# Tuning a minibinder against a galectin

The target is a galectin sequence, possibly a single domain, from the bony fish group Euteleosteomorpha.

Target sequence: MSSVPYNLNLARGVYDKMMMTILGYVKPNAKMFTVNFLRGNDIAFHINPRFNEAAKQVLVRNHKLGERWGAEERDLKGPFPFALGSPFEVSDRDRN

The site consists of beta strands and their flanking loops, offering backbone groups for hydrogen bonding and many hydrophobic side chains. The binder has 88 residues.

Starting binder: MILVIGVGNTVTLVVFNDNGEEVAAPQVTWDDPDDEVVVVIIVDQFRDLPGGRRRIRYRFRYRRYRDANGEIVQDIELLSEEDEIEPQ

Predicted complex (target, then binder):
């Protein structure tokens, strides 16, 4: 166990790609949370589940280049993928 | 190299390649800065091989909580480092 800020060298060598996965817990009383996958000053992928926006569960997705946000995406083809009081998982492969 | 930064109700894990270039930085923000927070961050590195691929997986646990004096404490722990060959 180490204090923050924290520094660790990863295994050196050649790799073809990298994937990040975040596992957490949505509190029973959460209003929202945000996961960003950052790239320098940009936000490559912004994911913001909201649990009661005008009495609806809304998943906001966007990106940011410098200081400029893109257009928000809010439509979902399936059910809202997060739940209050439940674990969550977000991966940078989940953009598709 | 991985650098973990916690500010307020936000944690960021910044990943650098061998050339010192940032290649990824997952970040989580919560709506309540006073609560205990536990997040696990998994970093997978893949290398393609004939008939499969090598995966090196790091699992980190980040915690943020208030101690008995009411001070914010943040820690991180490397839970595992796994080096496996996956068939494809």
């Amino acid at each position: 166990m180490s204090s923050v800020p924290y520094n660790l060298n990863l295994a050196r060598g050649v790799y073809d790609k990298m994937m990040m996965t975040i596992l957490g817990y949505v509190k029973p009383n959460a209003k929202m949370f945000t996961v960003n996958f950052l790239r320098g000053n940009d936000i490559a992928f912004h994911i913001n589940p909201r649990f009661n926006e005008a009495a609806k569960q809304v998943l906001v997705r966007n990106h940011k280049l410098g200081e400029r946000w893109g257009a928000e995406e809010r439509d979902l083809k399936g059910p809202f993928p997060f739940a209050l009081g439940s674990p969550f998982e977000v991966s940078d492969r989940d953009r598709n | 190299m991985i650098l973990v930064i916690g500010v307020g109700n936000t944690v960021t894990l910044v990943v650098f390649n061998d050339n010192g270039e940032e290649v990824a930085a997952p970040q989580v923000t919560w709506d309540d800065p006073d609560d205990e927070v536990v997040v696990v961050i998994i970093v997978d590195q893949f290398r393609d091989l004939p008939g499969g691929r090598r995966r090196i997986r790091y699992r980190f646990r980040y915690r943020r909580y208030r101690d008995a004096n009411g001070e914010i404490v943040q820690d991180i722990e490397l839970l595992s480092e796994e080096d496996e060959i996956e068939p494809q």

Nothing here is measured in a laboratory: both the structures and the effects on binding are computed. Each step alters the template, meaning the best design so far, and is judged against it. Substitutions always refer to the binder.

## Step 1

Problem: Is this binder improved by Val23→Leu + Ala24→Val?

Solution: It appears not; predicted binding hardly changes, so the starting design remains the template. In binder strand 3, Val23 rests against target Met18, whereas leucine only grazes it. Position 24 trades target Met20 for Phe37. Hydrophobic contact seems to be rearranged without a net gain.

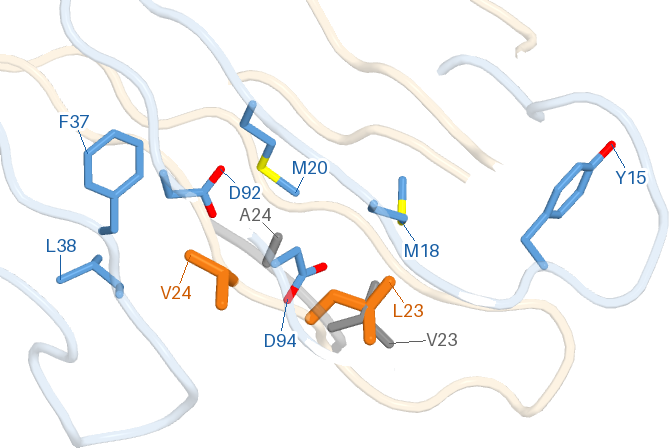
Val23→Leu + Ala24→Val near target Met18, Met20 and Phe37, with old side chains gray, new ones orange and target residues blue. These views use one predicted model apiece and draw its polar contacts as dashes; the description keeps to bonds found in a majority of the models.

## Step 2

Problem: Explain what Gln27→Glu + Asp75→Glu does to binding.

Solution: It leaves predicted binding essentially unchanged, and the template stays. In binder strand 3, Glu27 resembles glutamine in shape and keeps the hydrogen bonds to target Asn36 and the contact with target Leu38. In strand 6, either acid at position 75 lies against target Met1.

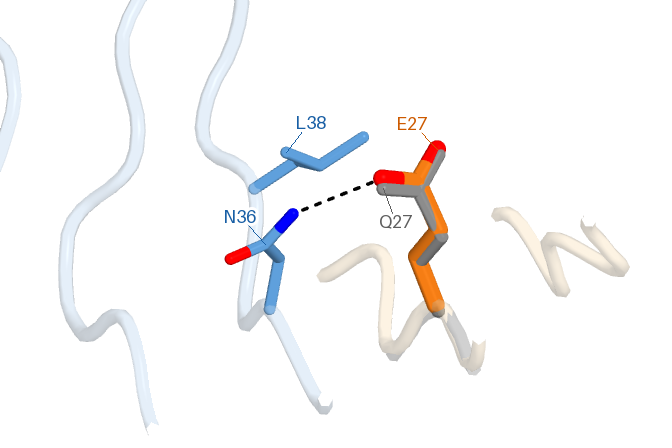
Gln27→Glu beside target Asn36 and Leu38.

## Step 3

Problem: True or false: with Val40→His + Tyr58→Gln, the binder no longer binds as well as the template.

Solution: False; it is predicted to bind about as well, and the template stands. His40 in binder strand 4 retains the backbone hydrogen bond to target Leu23, which needs no particular side chain. In strand 5, binder Gln58 meets target Leu10 and bonds to the backbone of target Ala11, as tyrosine does.

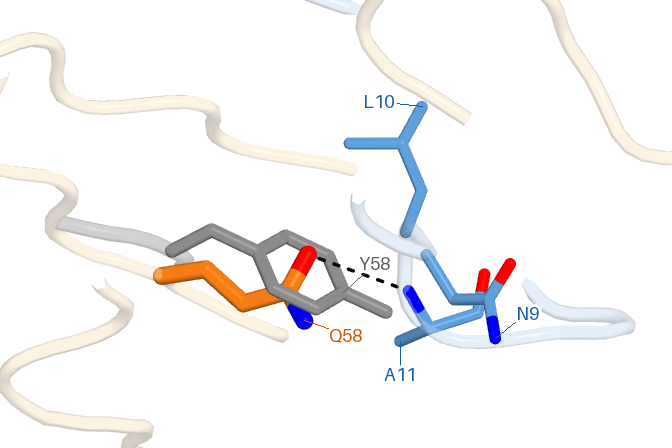
Tyr58→Gln beside target Asn9, Leu10 and Ala11.

## Step 4

Problem: Does the binder bind the target better with Asp48→Tyr + Tyr62→Phe?

Solution: No, modelled binding is about the same, and neither is kept. Tyr48 in binder strand 4 removes a negative charge beside target Asp16, but Phe62 in binder strand 5 loses tyrosine's contact with target Val4. The effects may cancel, or both may be small.

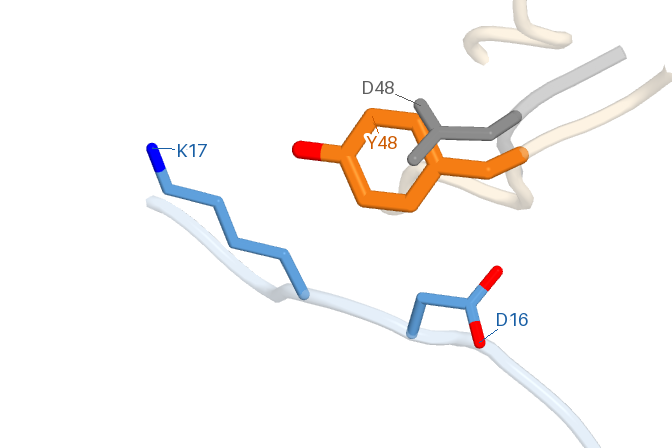
Asp48→Tyr beside target Asp16 and Lys17.

## Step 5

Problem: Would one anticipate the Gln27→Glu + Gln45→Leu variant to bind less well than the template?

Solution: No, comparable binding is predicted, and the template stays. Binder Glu27 again preserves its contacts. Leu45 in binder strand 4 adds target Leu10 and Ala11 to glutamine's partners, Tyr15 and Met18. Meanwhile, binder Asp35 loses its salt bridge to target Lys27, possibly offsetting that gain.

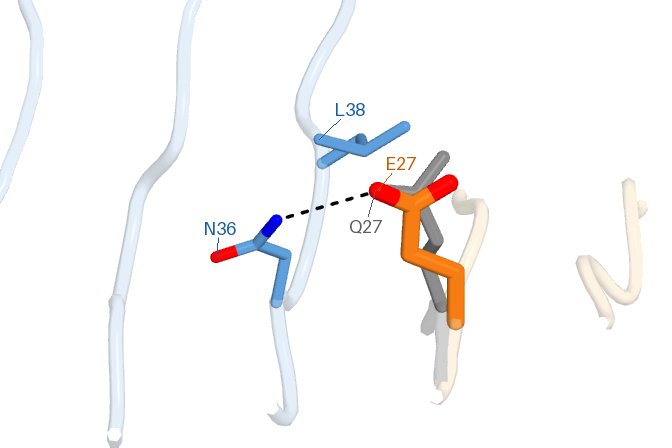
Gln27→Glu with target Asn36 and Leu38.

## Step 6

Problem: If Asp44→Asn were adopted, would it be worth keeping for binding purposes?

Solution: Not especially; computed binding barely changes, so it is set aside. Both residues join binder strand 4 to target Met19 through the backbone. The neutral amide also leans against that methionine, with no evident benefit.

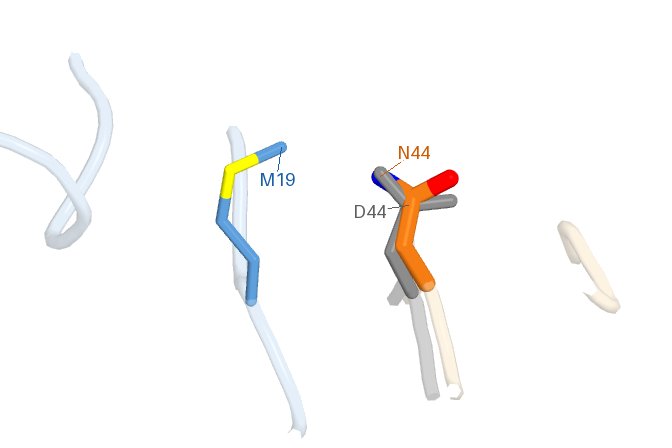
Asp44→Asn beside target Met19.

## Step 7

Problem: Is this binder improved by Asp35→Glu + Asp75→Ser?

Solution: It appears not; predicted binding holds level, and neither is kept. Glu35, in a binder loop, still touches target Lys27 but lacks aspartate's salt bridge, suggesting that this charge pair is dispensable. Binder Ser75 maintains the contact with target Met1.

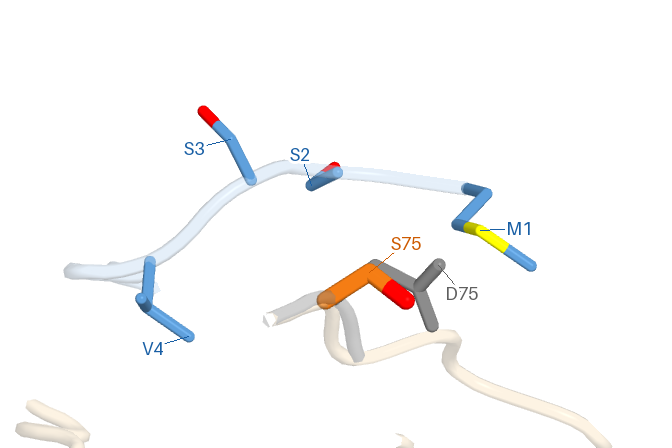
Asp75→Ser near target Met1 through Val4.

## Step 8

Problem: Explain what Gln74→Val + Asp75→Tyr does to binding.

Solution: It impairs predicted binding, and the pair is dropped. In binder strand 6, position 74 still meets target Val4, but position 75 loses target Met1. The bulky ring may fit poorly here, although neither substitution is tested alone.

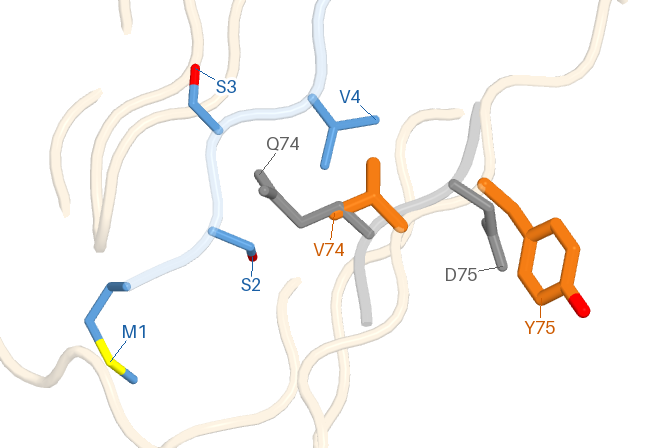
Gln74→Val + Asp75→Tyr near target Met1 through Val4.

## Step 9

Problem: True or false: with Val4→Ile, the binder no longer binds as well as the template.

Solution: False; comparable binding is expected, and valine stays. Either residue in binder strand 1 pairs with the backbone of target Tyr6 and nestles against it. Both are branched, strand-friendly hydrophobes, and the extra carbon finds no new partner.

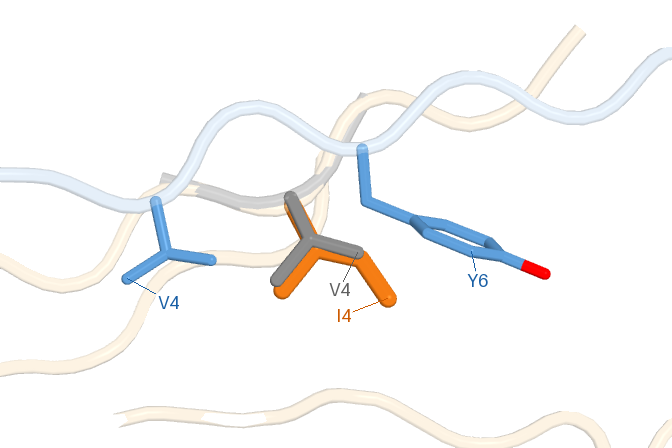
Val4→Ile beside target Val4 and Tyr6.

## Step 10

Problem: Does the binder bind the target better with Ile2→Met?

Solution: No, the prediction is about the same, so isoleucine remains. Ile2 in binder strand 1 forms a backbone hydrogen bond with target Leu8 and touches target Leu10. Flexible methionine gives up both and settles against target Tyr6, suggesting that this end tolerates different arrangements.

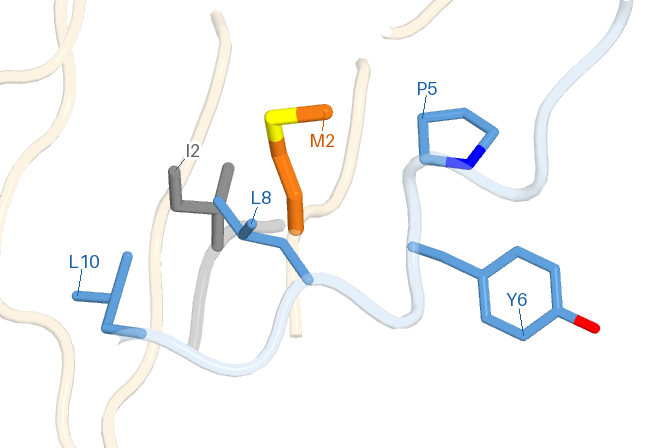
Ile2→Met near target Tyr6, Leu8 and Leu10.

## Step 11

Problem: Would one anticipate the Arg47→Gln + Asp75→Glu variant to bind less well than the template?

Solution: No; better binding is predicted, and this becomes the template. Arg47 in binder strand 4 only skims the target loop from Val14 to Asp16, whereas the shorter, neutral glutamine sits against target Tyr15. Binder Asp18 gains a salt bridge to target Arg12, while position 75 loses steady contact with target Met1. Asp75→Glu brings no gain as part of step 2, which hints at Gln47 without isolating it.

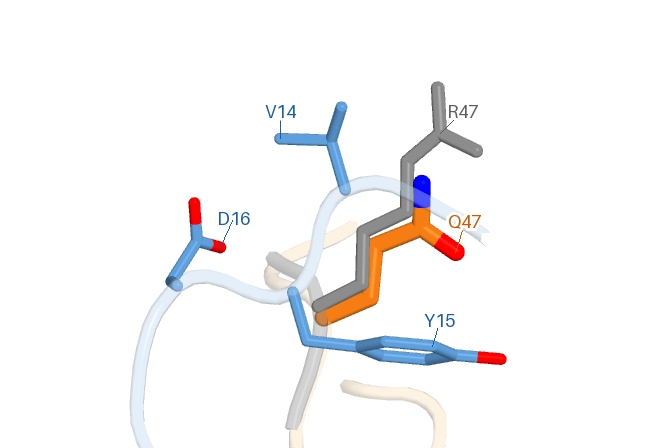
Arg47→Gln beside target Val14, Tyr15 and Asp16.

## Step 12

Problem: If Val23→Gly were adopted, would it be worth keeping for binding purposes?

Solution: No, modelled binding declines, so valine stays. In this template it only brushes target Met18, and glycine has similarly faint contact with target Leu38, so direct packing explains little. Glycine may loosen binder strand 3, which would fit the tolerance of leucine in step 1.

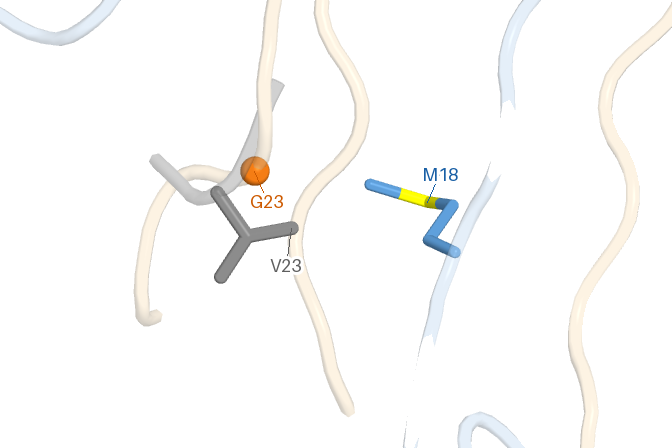
Val23→Gly beside target Met18.

## Step 13

Problem: Is this binder improved by Gly6→Val + Phe60→Trp?

Solution: It appears not; predicted binding worsens, and both are discarded. Phe60 in binder strand 5 contacts target Tyr6 and Leu8, but the larger tryptophan retains only Leu8. In strand 1, binder Val6 gains a backbone hydrogen bond to target Ser2, while binder Ile2 loses target Leu10. Added bulk at either position may disturb the packing.

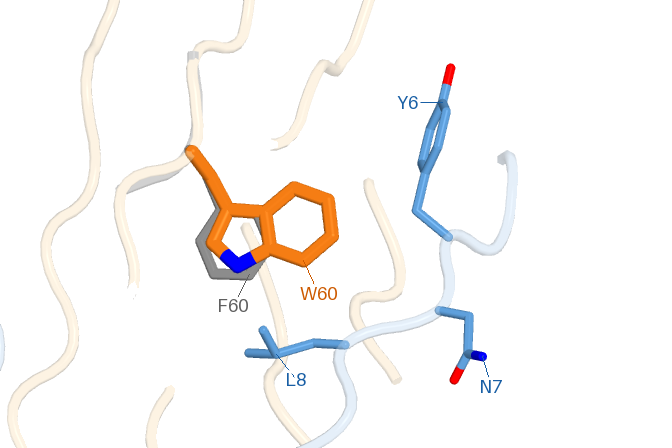
Phe60→Trp near target Tyr6, Asn7 and Leu8.

## Step 14

Problem: Explain what Ala25→Tyr does to binding.

Solution: It weakens computed binding, and alanine is retained. Both residues touch target Leu38 and pair with its backbone, but with tyrosine, neighboring binder Ala24 loses target Met20. The large ring may shift binder strand 3.

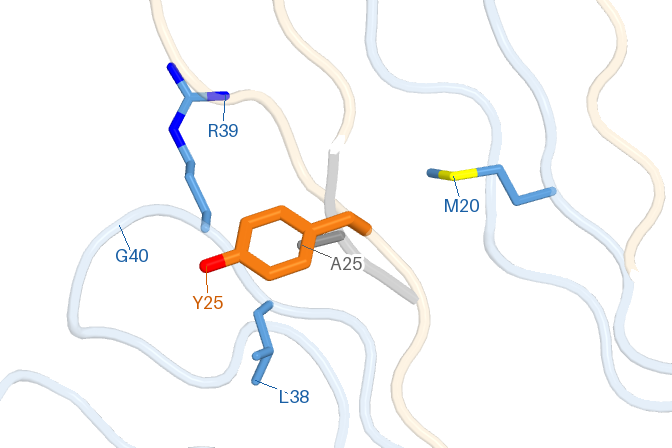
Ala25→Tyr near target Met20, Leu38 and Arg39.

## Step 15

Problem: True or false: with Leu78→Ser, the binder no longer binds as well as the template.

Solution: True, it is predicted to bind less well, so leucine stays. Leu78 in binder strand 6 covers target Leu8, while small, polar serine loses that contact and scarcely reaches target Tyr6. Binder Ile2 and Val4 also lose packing, suggesting that leucine supports a shared hydrophobic cluster.

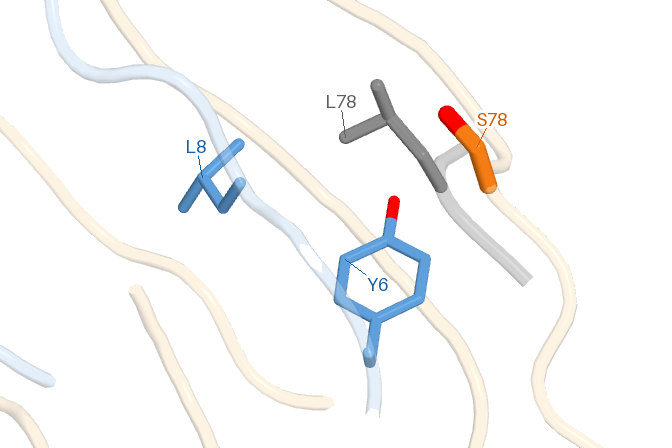
Leu78→Ser near target Tyr6 and Leu8.

## Step 16

Problem: Does the binder bind the target better with Pro26→Val?

Solution: Yes, predicted binding is better, and the substitution joins the template. Both residues contact target Met20, Ile22 and Phe37, so their partners do not explain the gain. Proline lacks a backbone NH and tends to distort strands; valine probably lets binder strand 3 lie more regularly over the same hydrophobic patch.

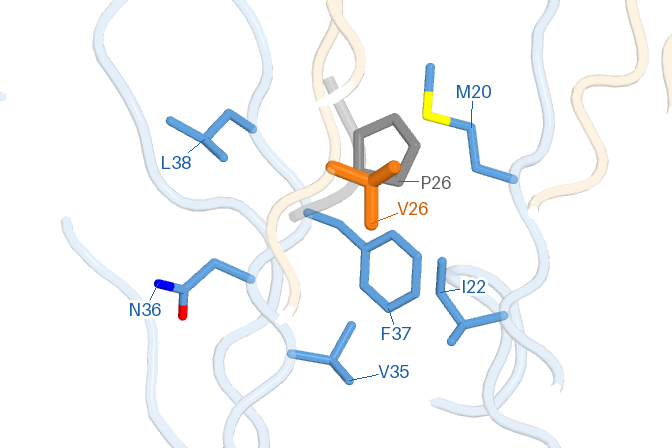
Pro26→Val near target Met20, Ile22 and Phe37.

## The resulting design

The best design carries Pro26→Val + Arg47→Gln + Asp75→Glu. It is predicted to bind far better than the starting binder, and its interface is modelled with confidence.

Final binder: MILVIGVGNTVTLVVFNDNGEEVAAVQVTWDDPDDEVVVVIIVDQFQDLPGGRRRIRYRFRYRRYRDANGEIVQEIELLSEEDEIEPQ

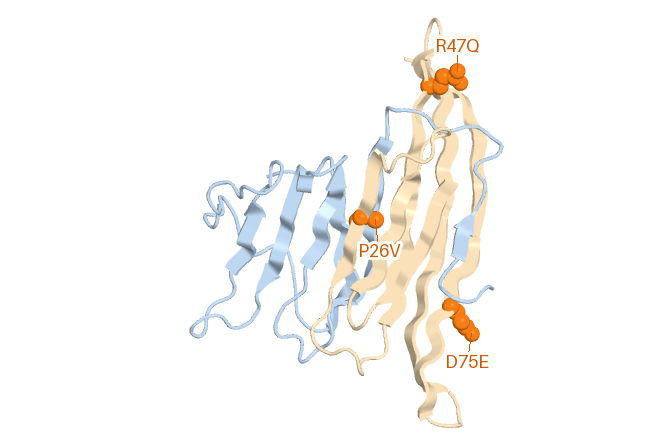
The final complex, with the target pale blue, the binder pale orange and the substituted side chains as orange spheres.

## What this target wants

The predictions favor a binder that pairs its strands with the target's backbone. Binder positions 2 and 4 pair with target Leu8 and Tyr6; positions 25, 27 and 29 with target Leu38, Asn36 and Thr34; positions 40, 42, 44 and 46 with target Leu23, Thr21, Met19 and Lys17; and positions 74 and 76 with target Val4 and Ser2.

On that framework, they favor a strand-forming hydrophobe such as valine at binder position 26, small alanine at 25, and Phe60 and Leu78 against target Leu8. Neutral binder Gln47 beside target Tyr15 is favored in company with binder Glu75. Positions 2, 4, 27, 40 and 44 appear more forgiving.

The predictions argue against glycine at binder position 23, tyrosine at 25, proline at 26 and serine at 78, as well as the pairs Gln74→Val + Asp75→Tyr and Gly6→Val + Phe60→Trp. Overall, they favor regular strands and well-fitted hydrophobic side chains over added bulk.